The target is holo-[acyl-carrier-protein] synthase from Actinomycetes.

Target sequence: MNASLLRVGVDMVNIRELANMLETSETTFLDSCWTEAEQTYCAGSVPRLAARWAAKEAAMKALGHGLGEVDPLDIEVQAVEGEAPTLHLRASAAAYAAEAEINSLALSLTHETDFALAFVVALGAGAISESPAQTAVRLAVTDGFPTREPGSTTTPLVTP

Starting binder sequence: SYEMYEILKYLFEKSQEKLREMLENGASDEEFAKAIKFYRWVKEEIKKNGLEELLELDLEFDI

In silico complex, binder last:
Amino acid sequence: MNASLLRVGVDMVNIRELANMLETSETTFLDSCWTEAEQTYCAGSVPRLAARWAAKEAAMKALGHGLGEVDPLDIEVQAVEGEAPTLHLRASAAAYAAEAEINSLALSLTHETDFALAFVVALGAGAISESPAQTAVRLAVTDGFPTREPGSTTTPLVTP
Amino acid sequence: SYEMYEILKYLFEKSQEKLREMLENGASDEEFAKAIKFYRWVKEEIKKNGLEELLELDLEFDI
């Protein structure tokens, strides 16, 4: 296993406060922040919706990019019967994960009477703040420097 | 709460952006009414949570 970077995010959401907002917003708040699949799974359960919001916030913290940079609809909590929930990233969220060279995310959710909590662990090979120069150096080392010329003399350095 | 501040800030900015897009590109009367209703709802939630500083964002509609 080659895990050179670990990132974490944690978030906690007040269920009652979220419930009050959902009660008065018709569908616009819900539709702006939770995907159709999430709404179907949660089936109106505010604790479940709060856990998913906590998961989105925790994921954004792990990515290092918050609301406004990342659309909450681009982070989807997927539930499969009998399995732990997972995160699916798309569009802006997927782009930031790729920039950080994150290639897997783990999610844990829970909720109690008053609060929902989410914890996200992100695993990958790179750093969040890798500069373009650092990226270019890493790619050059990975691809093999001047050894990509078949049939050439095996001189890796050409600077006279 | 801290989560309420971030959520309401996001929703306020999105509601204004939506209205701006509709003014630029046009929209049906129903779409305008829904967007205005949501914008007003966000402002009321901001007030209810004591977060009136958010109402001082650069773009504000008088509606």
């Amino acid at each position: 296993m080659n895990a050179s970077l670990l990132r974490v995010g944690v978030d906690m959401v007040n269920i009652r406060e979220l419930a009050n907002m959902l009660e008065t917003s018709e569908t616009t708040f819900l539709d702006s922040c939770w995907t159709e699949a999430e709404q179907t799974y949660c089936a109106g359960s505010v604790p479940r919706l709060a856990a998913r919001w906590a998961a989105k916030e925790a994921a954004m913290k792990a990515l290092g990019h918050g609301l406004g940079e990342v659309d909450p609809l681009d982070i989807e909590v997927q539930a499969v019967e009998g399995e732990a929930p997972t995160l699916h990233l798309r569009a802006s969220a997927a782009a930031y994960a790729a920039e950080a060279e994150i290639n897997s995310l783990a999610l844990s959710l829970t909720h109690e009477t008053d609060f929902a909590l989410a914890f996200v662990v992100a695993l990958g090979a790179g750093a969040i703040s890798e500069s373009p120069a650092q990226t270019a150096v890493r790619l050059a080392v990975t691809d093999g420097f001047p050894t990509r010329e078949p049939g050439s003399t095996t001189t890796p350095l050409v600077t006279p | 709460s801290y989560e309420m501040y971030e959520i309401l800030k996001y929703l306020f900015e999105k509601s204004q952006e939506k209205l701006r897009e509709m003014l630029e590109n046009g929209a049906s009367d129903e779409e305008f009414a829904k967007a205005i209703k949501f914008y007003r709802w966000v402002k009321e939630e901001i007030k209810k949570n004591g977060l009136e500083e958010l109402l001082e964002l650069d773009l504000e509609f008088d509606i």

Every structure and every verdict on binding here comes from computation, and none has been measured in an experiment.

What does Y10F, in the binder's first helix, do to the starting design, which serves as the reference until a mutant outperforms it? It is predicted to be harmless, with no real gain. Tyr10 lies against the target's Leu67, Gly68 and Pro72, and Phe10 keeps Leu67 and Pro72 while giving up Gly68. The ring, rather than its hydroxyl, appears to do the useful work. The reference keeps Tyr10.

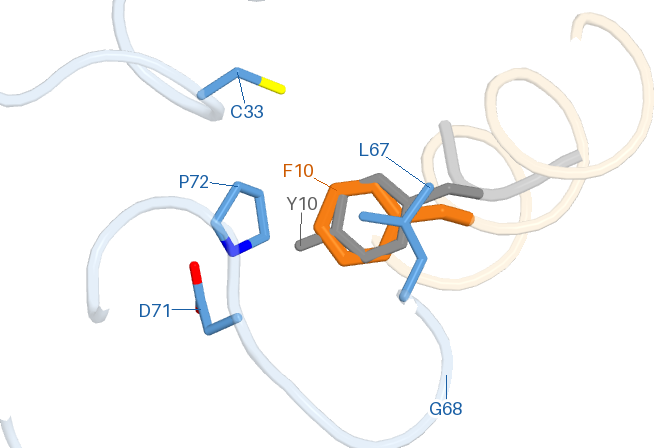
Y10F is shown near the target's Leu67, Gly68 and Pro72, with the old side chain gray, the new one orange and target residues blue. Throughout, dashed lines are the polar contacts of just the one model drawn; only those that persist from model to model count as bonds in the text.

How does I7M, a turn earlier in the same helix, compare? Predicted affinity rises sharply. Ile7 touches the target's Phe29 and Trp53, whereas Met7 holds these and also reaches Leu18, Met21 and Trp34. A longer, flexible, unbranched side chain probably fills this hydrophobic hollow more completely. Nearby, the binder's Tyr10 leaves Gly68, meets Ser32 and Cys33, and forms a hydrogen bond to the Ser32 backbone, while the binder's Met4 loses touch with Met21. This mutant becomes the reference.

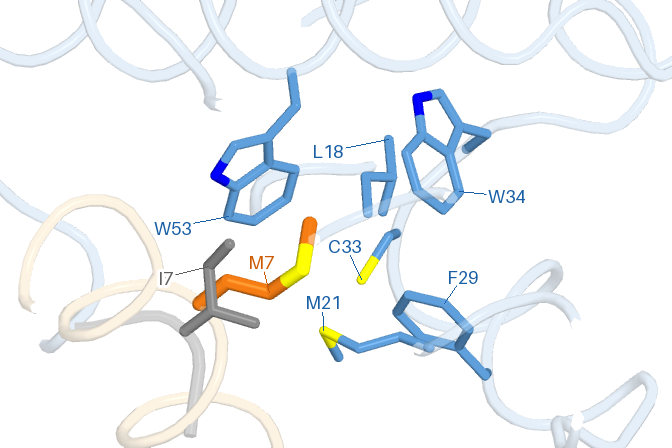
I7M is shown among the target's Leu18, Met21, Phe29, Cys33, Trp34 and Trp53.

What happens with E45G in the binder's second helix? It is predicted to be severely damaging. Glu45 rests against the target's Met21 and hydrogen-bonds to Thr24, but Gly45 makes no lasting contact. The binder's Leu8 also loses Met21, although Met4 regains it. Removing the side chain probably costs both a polar anchor and some packing, and glycine may weaken the helix as well. Glu45 stays.

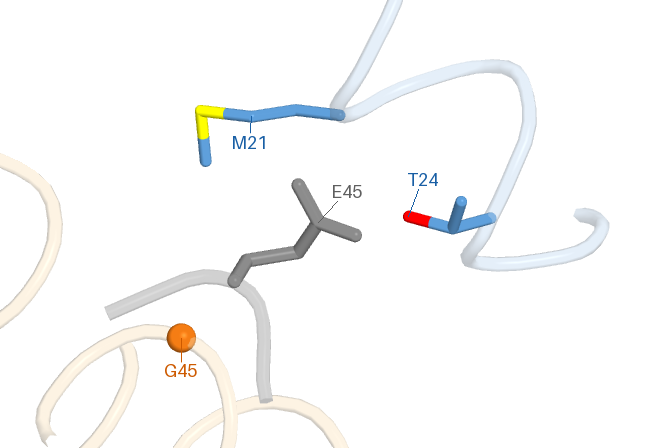
E45G is shown beside the target's Met21 and Thr24.

Does K37R, also in the second helix, change anything? The substitution is predicted to be tolerated, leaving affinity about where it was. Lys37 lies along Glu26, in a target loop, and forms a salt bridge with it, and Arg37 does the same. Either long, positive side chain seems to suit this acidic partner. The binder's Ser1 loses its hydrogen bond to the target's Glu17 and Met7 loses Leu18 and Trp34, with little apparent net cost. The reference is unchanged.

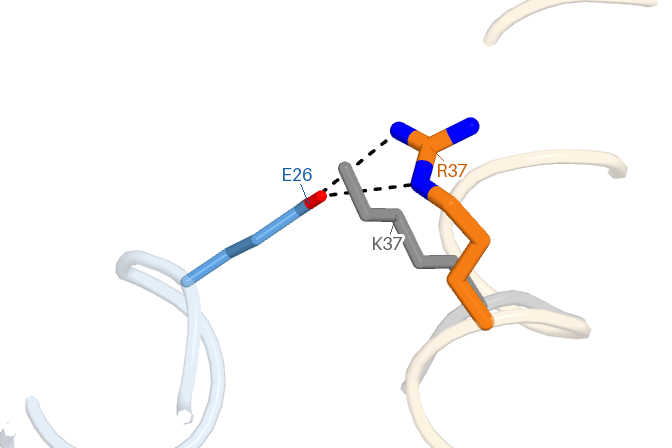
K37R is shown with the target's Glu26.

How does M4H+W41F fare, with a substitution in each helix? The pair is expected to reduce affinity greatly. In the reference, Met4 touches the target's Glu17, while Trp41 spreads across Met21, Thr24, Ser25 and Phe29 and hydrogen-bonds to Thr24, including its backbone. The mutant cannot be placed reliably on the target, so its contacts are unknown. Phenylalanine is smaller than tryptophan and lacks its ring NH, and histidine is more polar than methionine. Either could be responsible, and neither is kept.

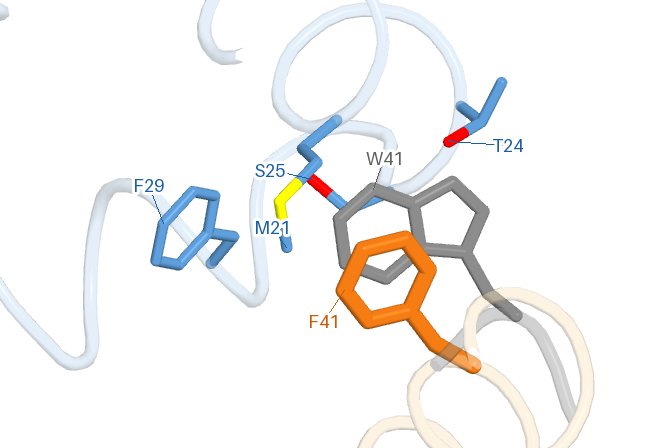
W41F is shown with the target's Met21, Thr24, Ser25 and Phe29.

What follows from L11A+F38L, again spanning the binder's helices? Predicted affinity falls steeply. Leu11 contacts the target's Phe29 and Cys33, but Ala11 reaches only Phe29. Phe38 contacts Thr28 and Phe29, but Leu38 retains only Thr28. The binder's Tyr10 trades its bond to Ser32 for one to Asp71, and its Lys14 gains a salt bridge to Asp71. These additions apparently cannot make up for thinner packing around Phe29, though this mutant cannot apportion the blame. Both substitutions are dropped.

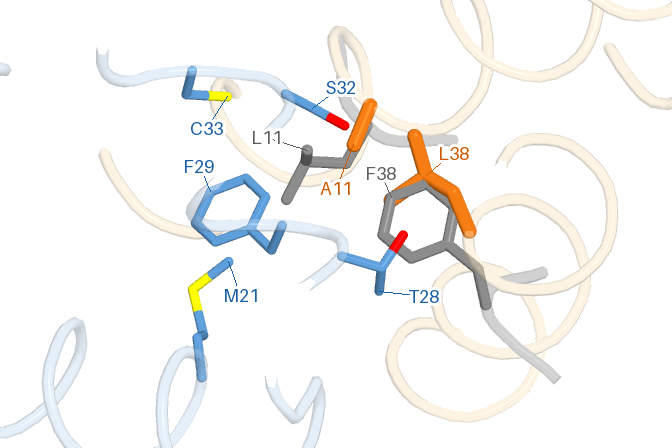
L11A+F38L is shown near the target's Thr28, Phe29, Ser32 and Cys33.

What if the binder's Tyr10 gives way to an aliphatic residue, as in Y10L? This is expected to hurt badly. Tyr10 spans the target's Ser32, Cys33, Leu67 and Pro72 and bonds to the Ser32 backbone. Leu10 keeps only Pro72 of these, turning to Trp53 and Met60 as the binder shifts on the target. The binder's Met7 also comes away from Phe29. Since phenylalanine was tolerated in the starting design, a flat ring seems to matter more than hydrophobicity alone. The reference stands.

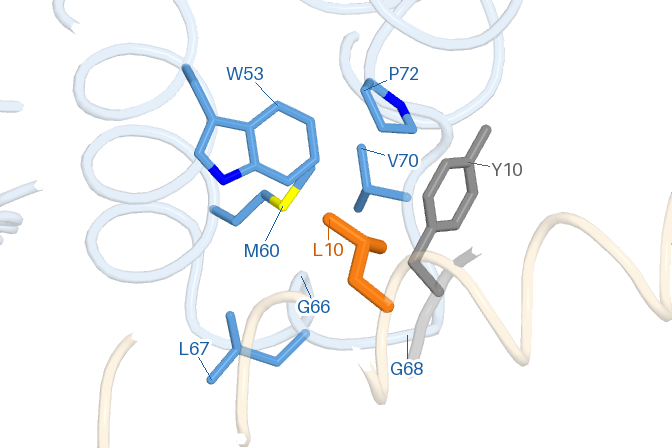
Y10L is shown near the target's Trp53, Met60, Leu67 and Pro72.

And what of a much smaller residue there, in Y10A? It is predicted to be harmful. Of the tyrosine's target partners, Ala10 retains only Leu67. The binder again moves: its Met7 leaves Leu18 and Phe29 for Leu67, and its Phe38 gains a backbone hydrogen bond to Thr28. The ring may help hold the first helix in register, although the contacts do not explain why alanine costs less than leucine. Tyr10 remains.

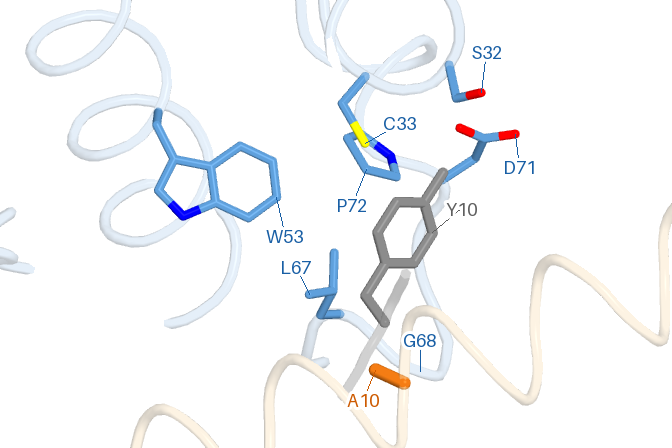
Y10A is shown with the target's Ser32, Cys33, Leu67 and Pro72.

What does L11A do by itself? It is predicted to be highly damaging. The binder's Leu11 normally covers the target's Phe29 and Cys33, and with alanine there, no dependable bound arrangement emerges. This substitution is thus enough for a large predicted loss without F38L, probably because a methyl group leaves the hydrophobic patch underfilled. It is not carried forward.

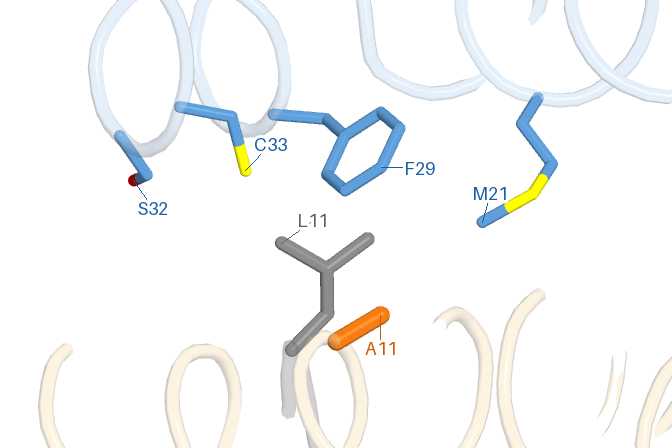
L11A is shown beside the target's Met21, Phe29, Ser32 and Cys33.

How does the binder respond to L11M+F38L? Predicted affinity drops a long way. Met11 preserves leucine's contacts with the target's Phe29 and Cys33, while Leu38 keeps Thr28 but again loses Phe29. A salt bridge from the binder's Lys14 to Asp71 reappears. Losing the aromatic contact between Phe38 and Phe29 is a plausible cause, but F38L is never tried alone, and methionine may fit less well than its contacts suggest. The reference keeps Leu11 and Phe38.

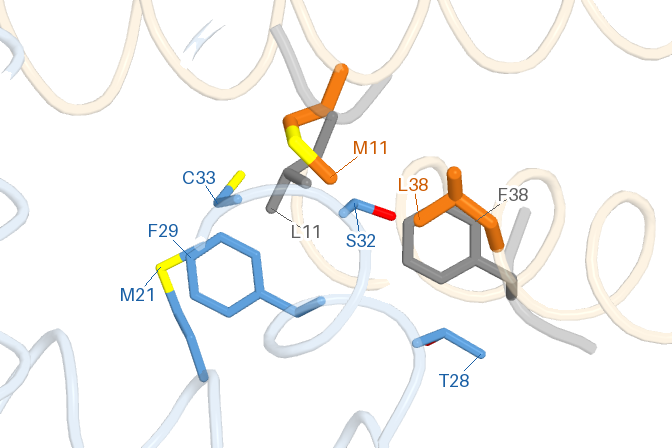
L11M+F38L is shown near the target's Thr28, Phe29, Ser32 and Cys33.

Where does Y10Q, a polar replacement for the binder's tyrosine, lead? It is expected to reduce affinity. Gln10 touches the target's Leu67 and hydrogen-bonds to its backbone, but gives up Ser32, Cys33 and Pro72. The binder shifts, and its Met7 loses Leu18 and Phe29. As with leucine and alanine, removing the ring goes with a displaced binder, and a new hydrogen bond seems a poor exchange. The substitution is discarded.

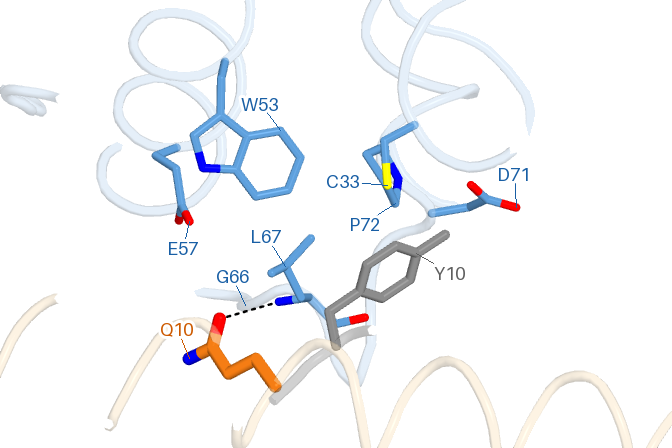
Y10Q is shown near the target's Cys33, Leu67 and Pro72.

What is the effect of E3P+L11Q, both in the first helix? The combination is expected to hurt. The binder's Glu3 sits near the target's like-charged Glu17, and Pro3 removes that charge and settles against Met12 and Val13 on a target strand. Gln11 keeps Phe29 but swaps the Cys33 contact for a hydrogen bond to Ser32, which the binder's Tyr10 abandons. A polar amide on a hydrophobic patch, or proline's constraint on the helix, might outweigh any electrostatic relief. Their effects cannot be separated, and neither is retained.

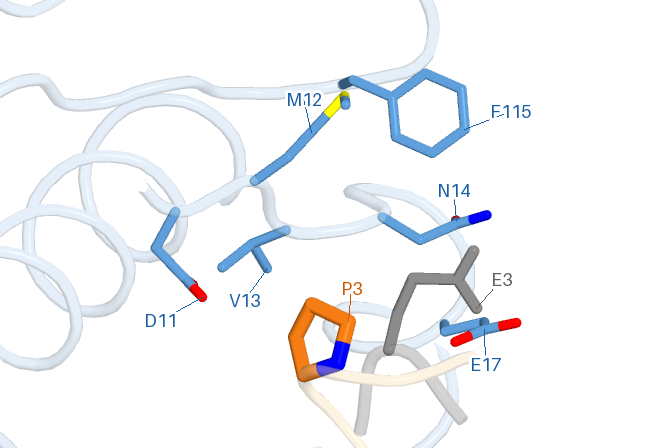
E3P is shown with the target's Asp11, Met12, Val13 and Glu17.

How much does K34I, in the binder's second helix, matter? It is predicted to be very harmful. Lys34 only grazes the target's Thr27 and Thr28, and Ile34 just brushes Thr28. Elsewhere, the binder's Met7 loses Trp34 and its Met4 gains Met21, but both also happen in the tolerated K37R mutant. The contacts therefore do not explain so large a loss. Lys34 is kept.

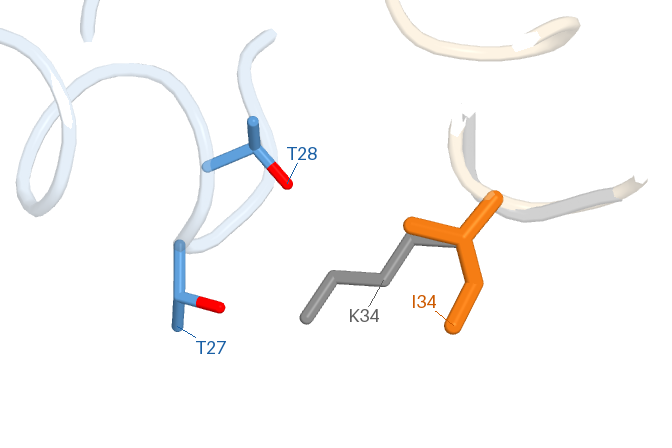
K34I is shown beside the target's Thr27 and Thr28.

What comes of E6K+L11Y in the first helix? Affinity is predicted to fall heavily. In the reference, Glu6 makes only glancing contact with the target's Glu57 and Leu67, and Leu11 sits against Phe29 and Cys33. The mutant yields no trustworthy complex to inspect. Tyrosine may be too bulky for leucine's place, which would fit the poor showing of every mutant altered there, but Lys6 cannot be judged separately. The reference is unchanged.

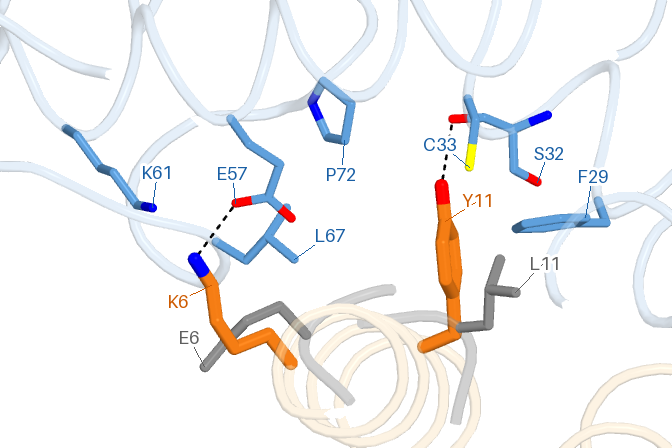
E6K+L11Y is shown near the target's Phe29, Cys33, Glu57 and Leu67.

How does E3S+E6R, replacing glutamates early in the first helix, turn out? It is predicted to be advantageous. Where Glu3 faced the target's like-charged Glu17, Ser3 hydrogen-bonds to Asp11. Where Glu6 hardly engaged the target, Arg6 lies along Glu57 and forms salt bridges with it and Asp11, despite the target's positive Lys61 nearby. Better charge matching to this acidic region probably explains the gain, though neither substitution can be credited alone. The binder's Tyr10 lets go of Ser32 and Cys33, so those contacts appear dispensable. Both substitutions enter the reference.

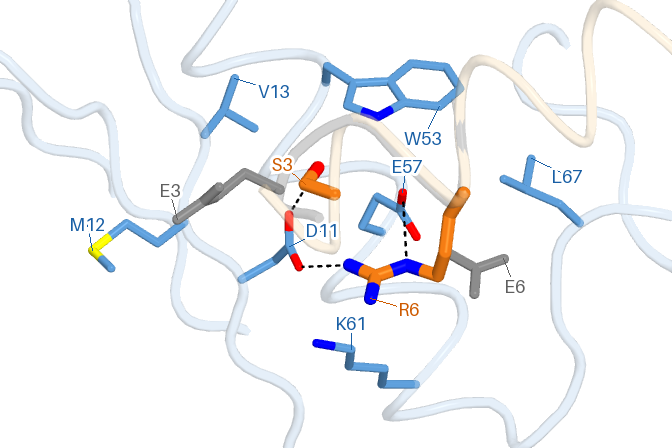
E3S+E6R is shown with the target's Asp11, Trp53, Glu57 and Lys61.

What does R40K+N49M, in the second helix, do to this reference? It is expected to enhance affinity. Neither Arg40 nor Lys40 makes sustained contact with the target. Asn49 makes none either, but Met49 reaches the target's Glu17 and Met21, and the binder's Met4 gains Leu18. Extending the hydrophobic cover around Met21 is the likelier explanation, although an indirect effect of Lys40 cannot be excluded. Both are carried forward.

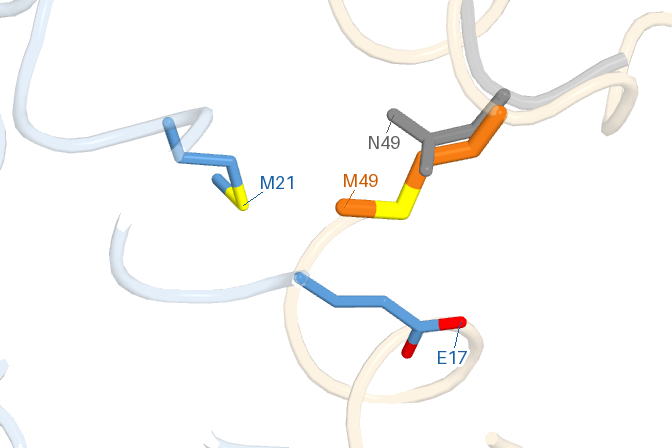
N49M is shown beside the target's Glu17 and Met21.

That mutant is the best design overall. It carries E3S+E6R+I7M+R40K+N49M, has a confidently modelled interface, and is predicted to bind far better than the starting design.

Final binder sequence: SYSMYRMLKYLFEKSQEKLREMLENGASDEEFAKAIKFYKWVKEEIKKMGLEELLELDLEFDI

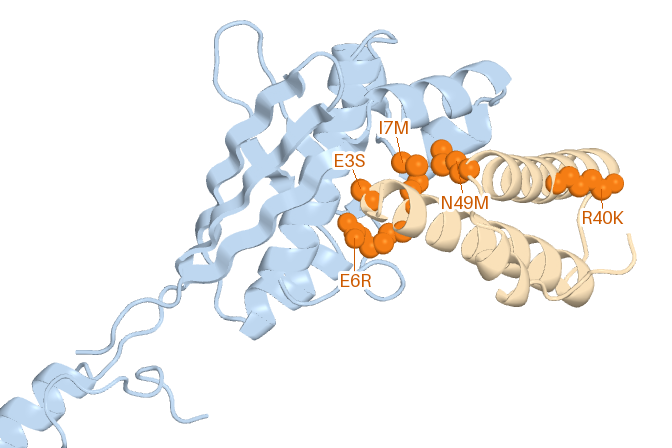
The whole final complex is shown with the target pale blue, the binder pale orange and the side chains that differ from the start as orange spheres.

What, then, does this target want from a binder? The predictions favor close hydrophobic packing over the target's Met21, Phe29, Cys33, Trp34 and Trp53. On the binder, that means a long, flexible Met7, a medium-sized Leu11 and an aromatic ring at position 10 against the target's Leu67 and Pro72. They also favor keeping Phe38 and Trp41 and adding Met49, though these were altered only in pairs.

Around that core, the predictions favor polar partners matched to the target: Glu45 for its Thr24, lysine or arginine at position 37 for its Glu26, and a small Ser3 together with a positive Arg6 for its Asp11 and Glu57. They argue against glutamates facing that acidic region, a nonaromatic residue at position 10, shrinking Leu11, glycine at position 45 and, for reasons the contacts leave open, isoleucine in place of Lys34.